Mutating a minibinder against NifX

The target was the nitrogen fixation protein NifX from Nostocales: MKVAFTTSDGTHIDTHFGVAKEIDVYEVTKDGFNFVETLTFEGDLEEATHEDKITPKMEAILDCKIVYVKAIGKPVGNKLIKQGITLVRAQEYDKIPDILHVLVQSLNGDAPPLLRKALSEENKELVYAYDEE

The starting design was a 76-residue, three-helix minibinder: SISEEAEEVRKMYKKAKKKAKKIYKKAKKGEKLSRKERLIIFMLDAMWFFMENDIDDEDDIELIKSYLKFVEKLLQ

The two are predicted to dock like this:
Amino acid sequence: MKVAFTTSDGTHIDTHFGVAKEIDVYEVTKDGFNFVETLTFEGDLEEATHEDKITPKMEAILDCKIVYVKAIGKPVGNKLIKQGITLVRAQEYDKIPDILHVLVQSLNGDAPPLLRKALSEENKELVYAYDEE
Amino acid sequence: SISEEAEEVRKMYKKAKKKAKKIYKKAKKGEKLSRKERLIIFMLDAMWFFMENDIDDEDDIELIKSYLKFVEKLLQ
């Protein structure tokens, strides 16, 4: 499964989704985790002033199951939730490698419901709850 | 009703957050967390967005209920 982190230093999840210039993506499996890419985005402006910078970020992470952010606006967060993405509020003490190790460990043990959902293709099928298309 | 179930899960979440207060305090002080403690915080932090917004979807409510049941088991 893919997991995304809004980070400026590659270690801490330190940015609001709307103003993040970089998003690191990892692949997490029972065997471990691997860095996939750093997604980069234009714009240095605050999210509150430039809505059009949000759409490319959302589209770039739609294949991720879990997204860690420092913060996110309600409209954007709602859109990600409707796509079946799990939003996690990062704490200042959270470090990406520590989170990744816990995720791998949880996949090899008694996985919490959140991780079982993130691994299931059936979670993409929550359309009957959001079947407004 | 959905609004009654939403209120129920908010109450459960508040209780779980209260029980987890020591774990958050440990983490903020830089103390090492056990795997169990990290899972508790992970699950609570994953429910944060639902708790700060309207919960108006039955599937989201059932999802949150399953998360809270798992967290409560870990907090025992």

Binder helix 2 lay along the target strand containing Leu87 to Arg89, reaching target Ile72 and Ile81 at one end and Val102 and Leu103 at the other. Helix 3 covered target Pro112 to Lys117, while helix 1 met the target loop bearing Gln91 and Tyr93. Nothing here was measured; every structure and outcome is a prediction. Each trial was made on, and compared with, the best design so far, called the reference.

1. D57A was predicted to be neutral. Neither aspartate nor alanine at this binder loop position made a lasting contact with NifX, so there was apparently little to gain or lose. The reference stayed unchanged, as it did after every neutral or deleterious trial.

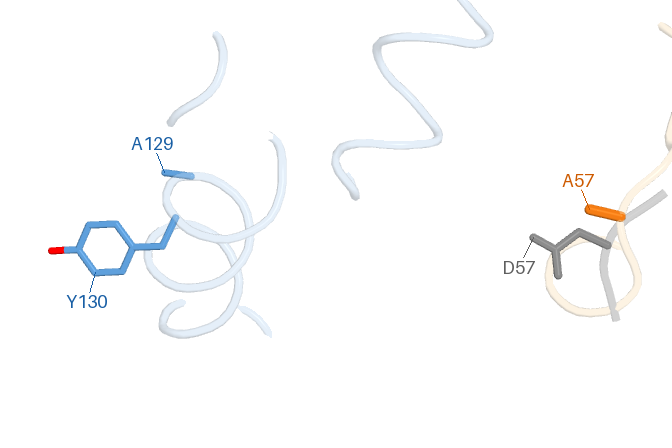
D57A, with the old side chain in gray, the new one in orange, and target Ala129 and Tyr130 in blue. These views use one predicted model apiece and draw its polar contacts as dashes; the description keeps to bonds found in a majority of the models.

2. K28Y with D45Q left predicted affinity about level. Tyr28 in helix 1 settled against target Tyr93, which the lysine had only grazed. In helix 2, Gln45 removed a negative charge near target Asp94 and still bonded to the Arg89 backbone, but lost the hydrogen bond to Gln91. Gains and losses may have cancelled.

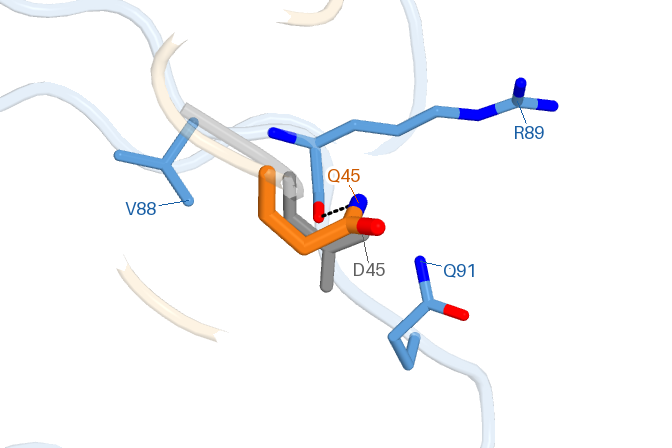
D45Q with target Val88, Arg89 and Gln91.

3. A27W and F70Y made little difference to computed binding. Trp27 reached beyond target Tyr93 to Asp98 and Val102 and hydrogen-bonded to Asp94, while binder Tyr70 stayed on target Pro112 and Pro113. Binder Asp45 lost its bonds to target Arg89 and Gln91, perhaps offsetting the extra packing.

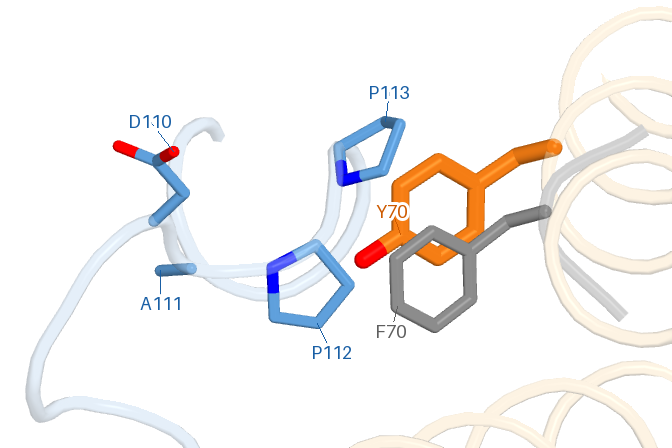
F70Y beside target Asp110 to Pro113.

4. With Y67N, predicted affinity rose, and this became the reference. The helix 3 tyrosine had touched target Pro113 and Leu114; asparagine kept only Leu114. Binder Leu63 gained contact with both and Ser66 with Pro113, although binder Phe42 and Met43 lost Leu114. The smaller side chain may have let helix 3 sit closer.

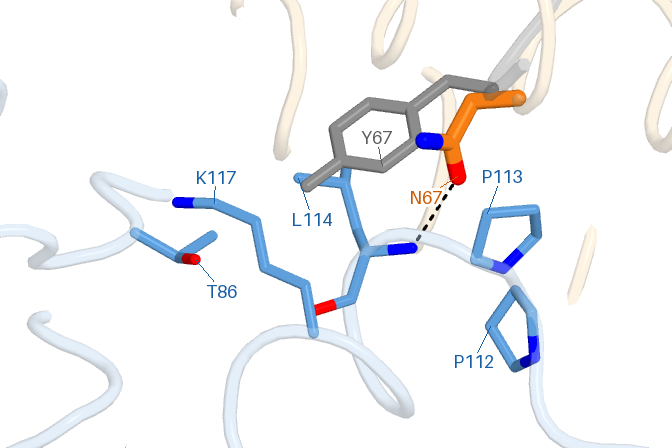
Y67N with target Pro113, Leu114 and Lys117.

5. L39M plus F50H was predicted to be neutral. In helix 2, Met39 kept target Pro112 and added Ser106, and His50 rested on target Ile81 as the phenylalanine had. Each replacement seemed able to do its predecessor's job.

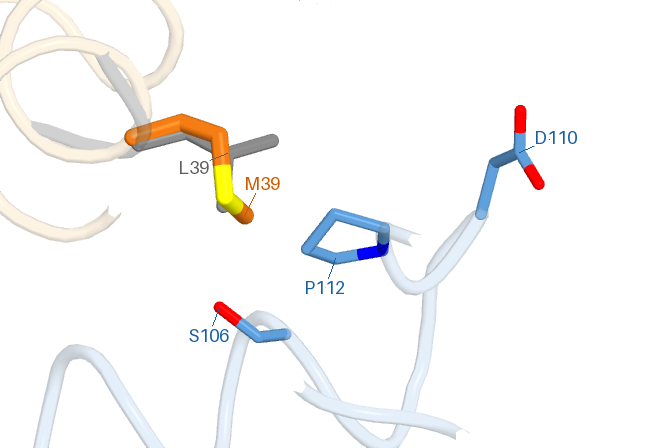
L39M with target Ser106, Asp110 and Pro112.

6. Y24R left computed binding about the same. This helix 1 position exchanged packing against target Gln91 for a hydrogen bond to Tyr93, apparently an even trade.

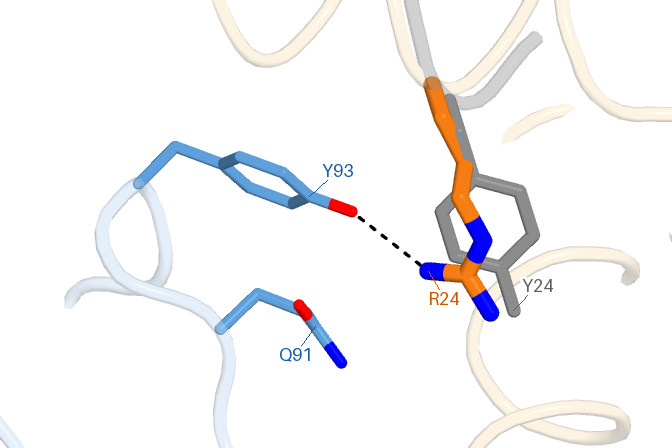
Y24R with target Gln91 and Tyr93.

7. After L39I and M43E, predicted affinity fell. Both helix 2 positions still touched target Pro112, and Glu43 added target Pro113, Leu114 and a hydrogen bond to the Leu114 backbone. Binder Phe42 lost target Leu103, and binder Phe70 lost target Asp110. Burying a carboxylate among nonpolar groups may have cost more than the bond repaid, though neither mutation was tested alone.

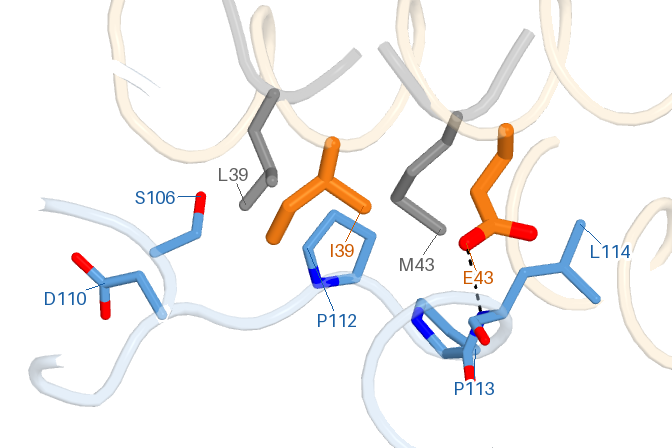
M43E and L39I with target Ser106, Pro112, Pro113 and Leu114.

8. R35L with S66E was predicted to be beneficial, and both were carried forward. Arg35 in helix 2 had no stable partner, whereas leucine packed against target Gln105. Glu66 in helix 3 touched target Pro113 just as serine had. The new packing could have helped, as could a more negative binder near target Arg116 and Lys117, but the credit could not be divided.

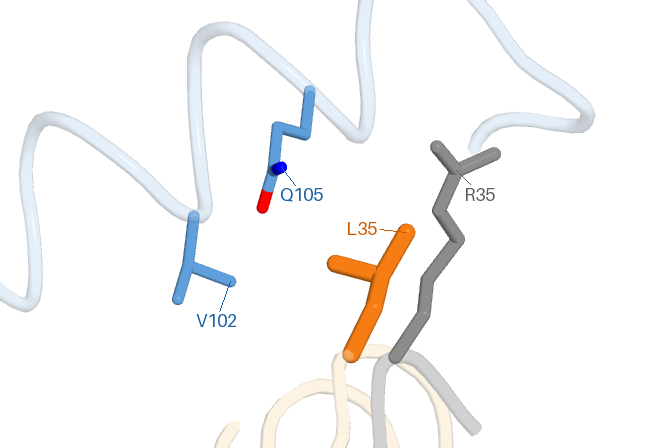
R35L with target Val102 and Gln105.

9. With L39M and F70A, computed binding went down. The Phe70 ring had spanned target Asp110 to Pro113, while alanine reached only Pro113. Binder Met39 again added target Ser106. Since L39M had been tolerated in a different pairing in trial 5, the missing ring was the likelier cause; aromatic faces generally pack well against proline.

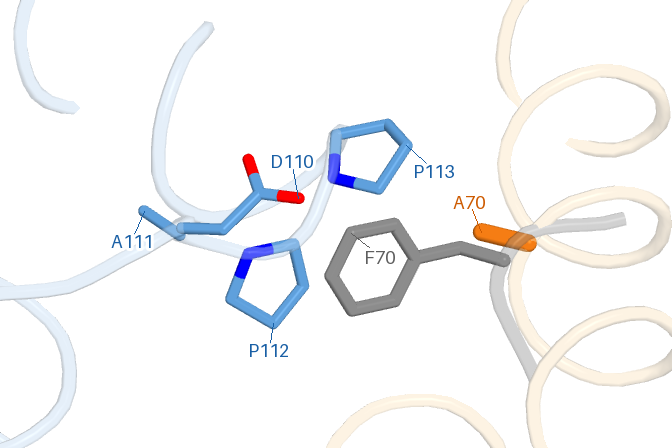
F70A beside target Asp110 to Pro113.

10. L63D raised predicted affinity and joined the reference. The helix 3 leucine had lain against target Pro113, Leu114 and Lys117. Aspartate gave up that packing for a salt bridge to Lys117, and binder Phe42 regained target Leu114. Pairing with the lysine's charge seemed to suit this position better than covering it with hydrocarbon.

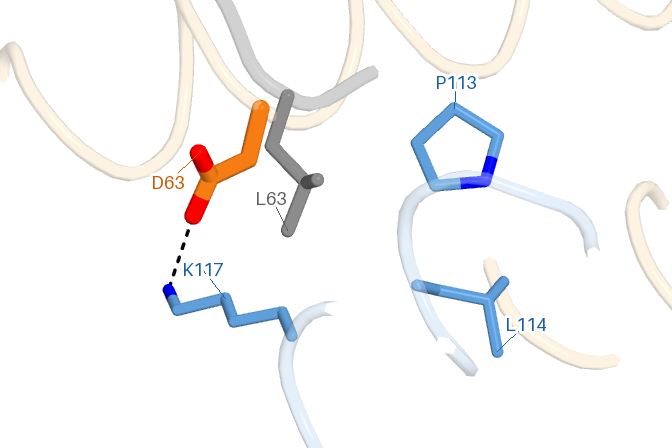
L63D with target Pro113, Leu114 and Lys117.

11. I2L and K19R were predicted to be neutral together. Both were conservative changes in helix 1, and neither position engaged the target before or after.

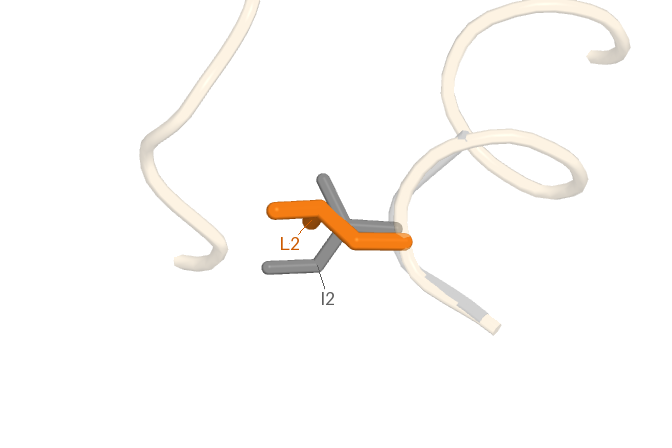
I2L, with no target residue near enough to draw.

12. K28E hardly moved computed binding. Glutamate leaned on target Tyr93 as lysine had, which suggested that the sign of the charge mattered little at this helix 1 position.

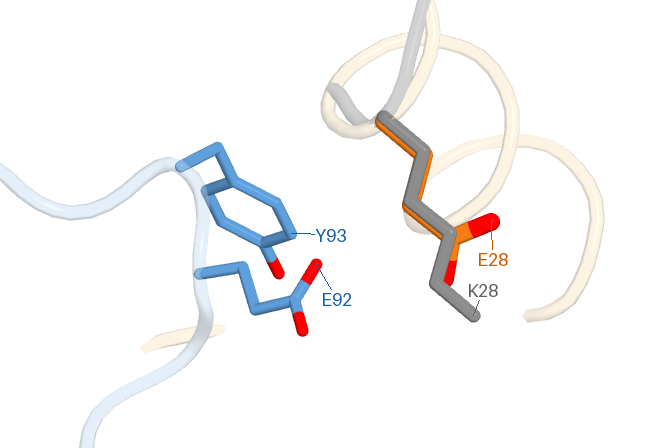
K28E with target Glu92 and Tyr93.

13. F49A was predicted to be deleterious. The helix 2 ring had nestled among target Ile72, Lys74, Gly77, Asn78, Ile81 and Leu87, and alanine retained only Ile81 and Leu87. Binder Trp48 also lost target Val69 and Val88, and binder Glu52 lost its salt bridge to target Arg89. The ring probably both filled a largely hydrophobic patch and steadied its neighbours.

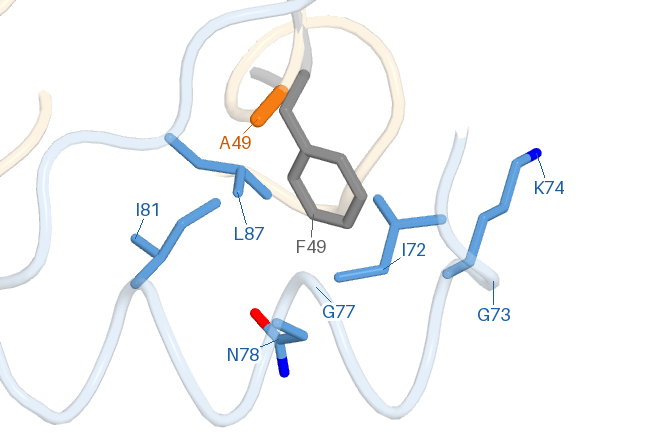
F49A with target Ile72, Lys74, Gly77, Asn78, Ile81 and Leu87.

14. K17A with D56E left predicted affinity essentially unchanged. Neither the helix 1 position nor the loop position held a target contact in either form. Binder Ile41 newly touched target Tyr93, without evident benefit.

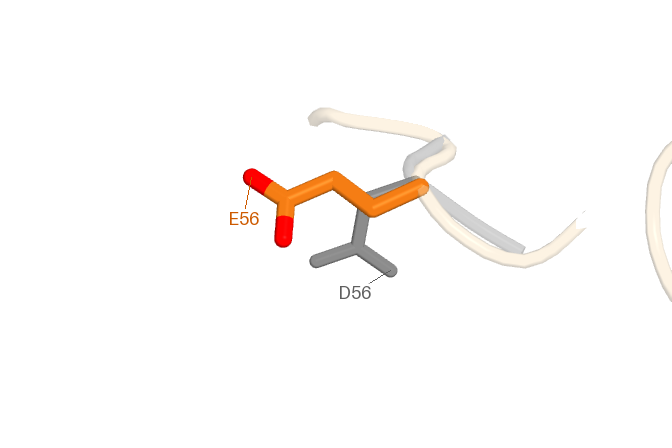
D56E, with no target residue within drawing range.

15. On making F42I and F70N, computed binding went down sharply. Phe42 in helix 2 had reached target Tyr68, Leu103, Leu114 and Leu115; the shorter, branched isoleucine met only Val102. Binder Asn70 merely brushed the target prolines, and binder Asp45 and Asn67 lost hydrogen bonds to the backbones of target Arg89 and Leu114, respectively. Removing both rings probably loosened the hydrophobic centre of the interface, though their separate shares were unknown.

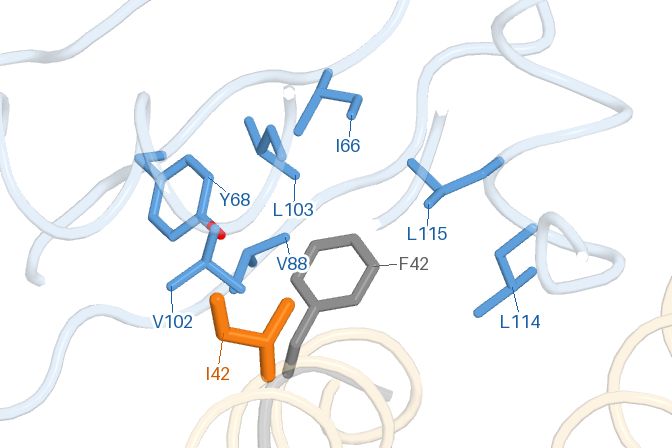
F42I with target Tyr68, Val102, Leu103, Leu114 and Leu115.

16. Y24R, repeated on the newer reference, was again predicted to be neutral. Tyrosine now only skimmed target Gln91 and Tyr93, and arginine once more hydrogen-bonded to Tyr93. Such a bond may add little when water offers similar ones.

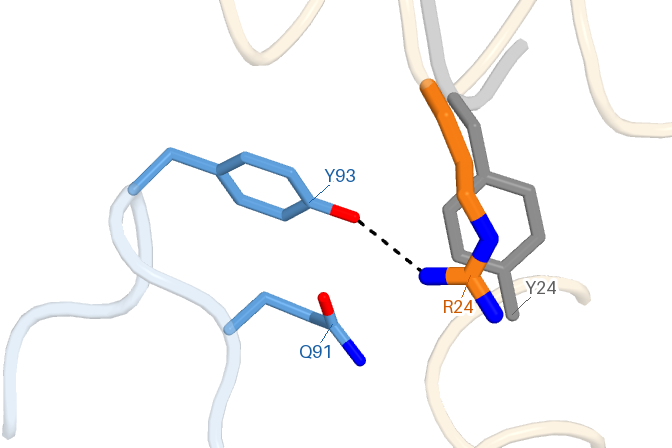
Y24R beside target Gln91 and Tyr93.

17. A46V plus E52I caused a large fall in predicted affinity. Val46 in helix 2 pressed on target Thr86, Val88 and Leu114, which alanine had scarcely met, while Ile52 forfeited the salt bridge to target Arg89. Binder Asp45 lost its backbone bond to Arg89, and binder Trp48 lost target Val69 and Leu87. Valine may have wedged the helix off the strand, but that could not be separated from the lost charge pair.

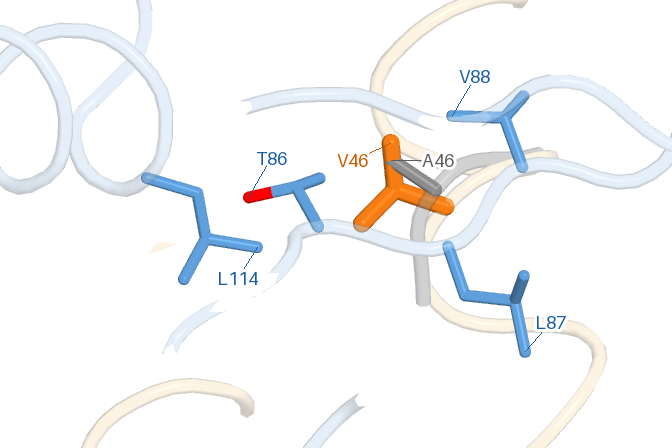
A46V with target Thr86, Leu87, Val88 and Leu114.

18. R38L with D60W was predicted to be deleterious. Leu38 in helix 2 kept the arginine's contact with target Val102. In helix 3, Asp60 had lightly touched target Ile81, and tryptophan found no partner. Binder Trp48 lost target Val69, but these small changes did not clearly explain the result.

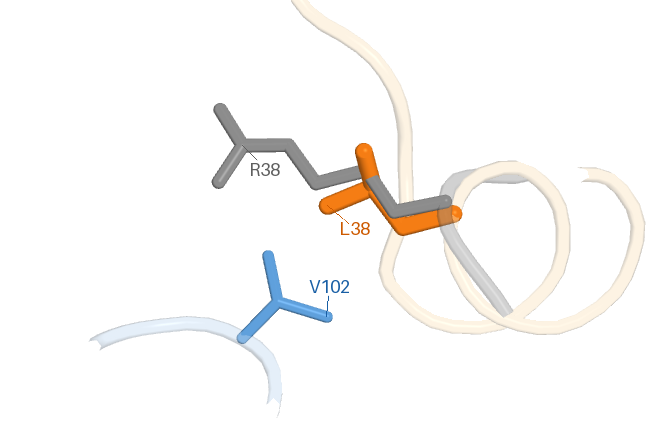
R38L with target Val102.

19. With F49A and N53G, computed binding went down. Ala49 again held only target Ile81 and Leu87, and glycine in the following loop gave up the asparagine's packing against target Lys74. F49A alone had lowered predicted affinity in trial 13, so it could account for this result without N53G.

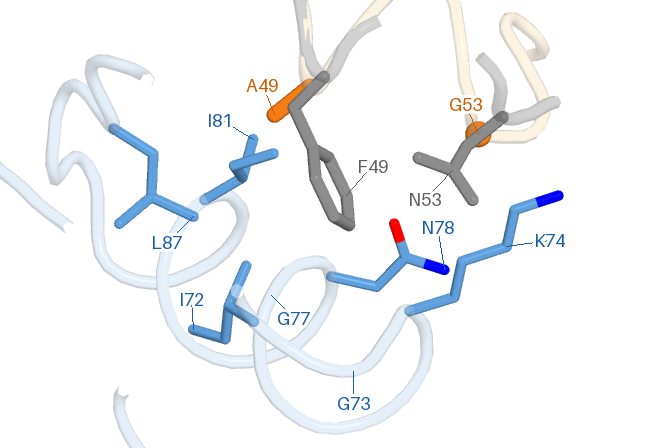
F49A and N53G with target Ile72, Lys74, Asn78, Ile81 and Leu87.

The best design was the reference from trial 10, carrying R35L, L63D, S66E and Y67N, with a confidently modelled interface and predicted binding far better than at the start: SISEEAEEVRKMYKKAKKKAKKIYKKAKKGEKLSLKERLIIFMLDAMWFFMENDIDDEDDIEDIKENLKFVEKLLQ

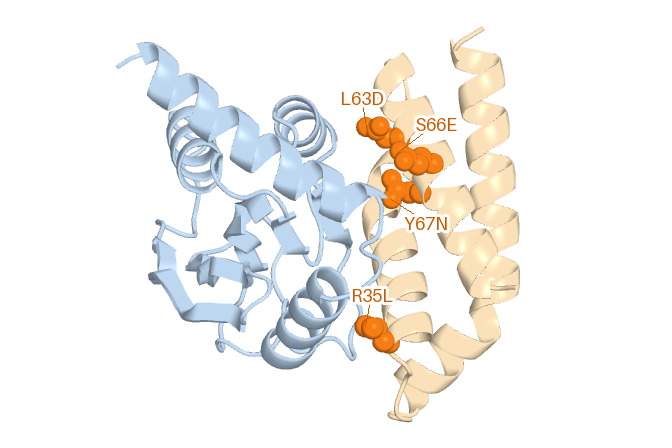
The final complex, with the target in pale blue, the binder in pale orange and side chains changed from the start as orange spheres.

For this target, the predictions favored an aromatic face on binder helix 2: Phe42 against target Leu103, Leu114 and Leu115, Trp48 on the target strands, and Phe49 between target Ile72 and Ile81. Binder Asp45 and Glu52 held target Arg89 by its backbone and side chain, with a small Ala46 nearby. On helix 3 they favored an aromatic residue at 70 over the target prolines, the compact Asn67 beside target Leu114, and Asp63 opposite target Lys117. Binder Leu35 and Glu66 were favored as a pair. The evidence was cleanest for positions 49, 63 and 67, which were mutated singly; the case for Trp48 rested on contacts alone.

The predictions argued against removing the ring at binder position 49 and, from paired mutations, against losing those at 42 and 70, placing a charge at 43, enlarging 46 while removing the acid at 52, or combining R38L with D60W. The mutations tried in helix 1 brought no predicted gain, even when they added contacts.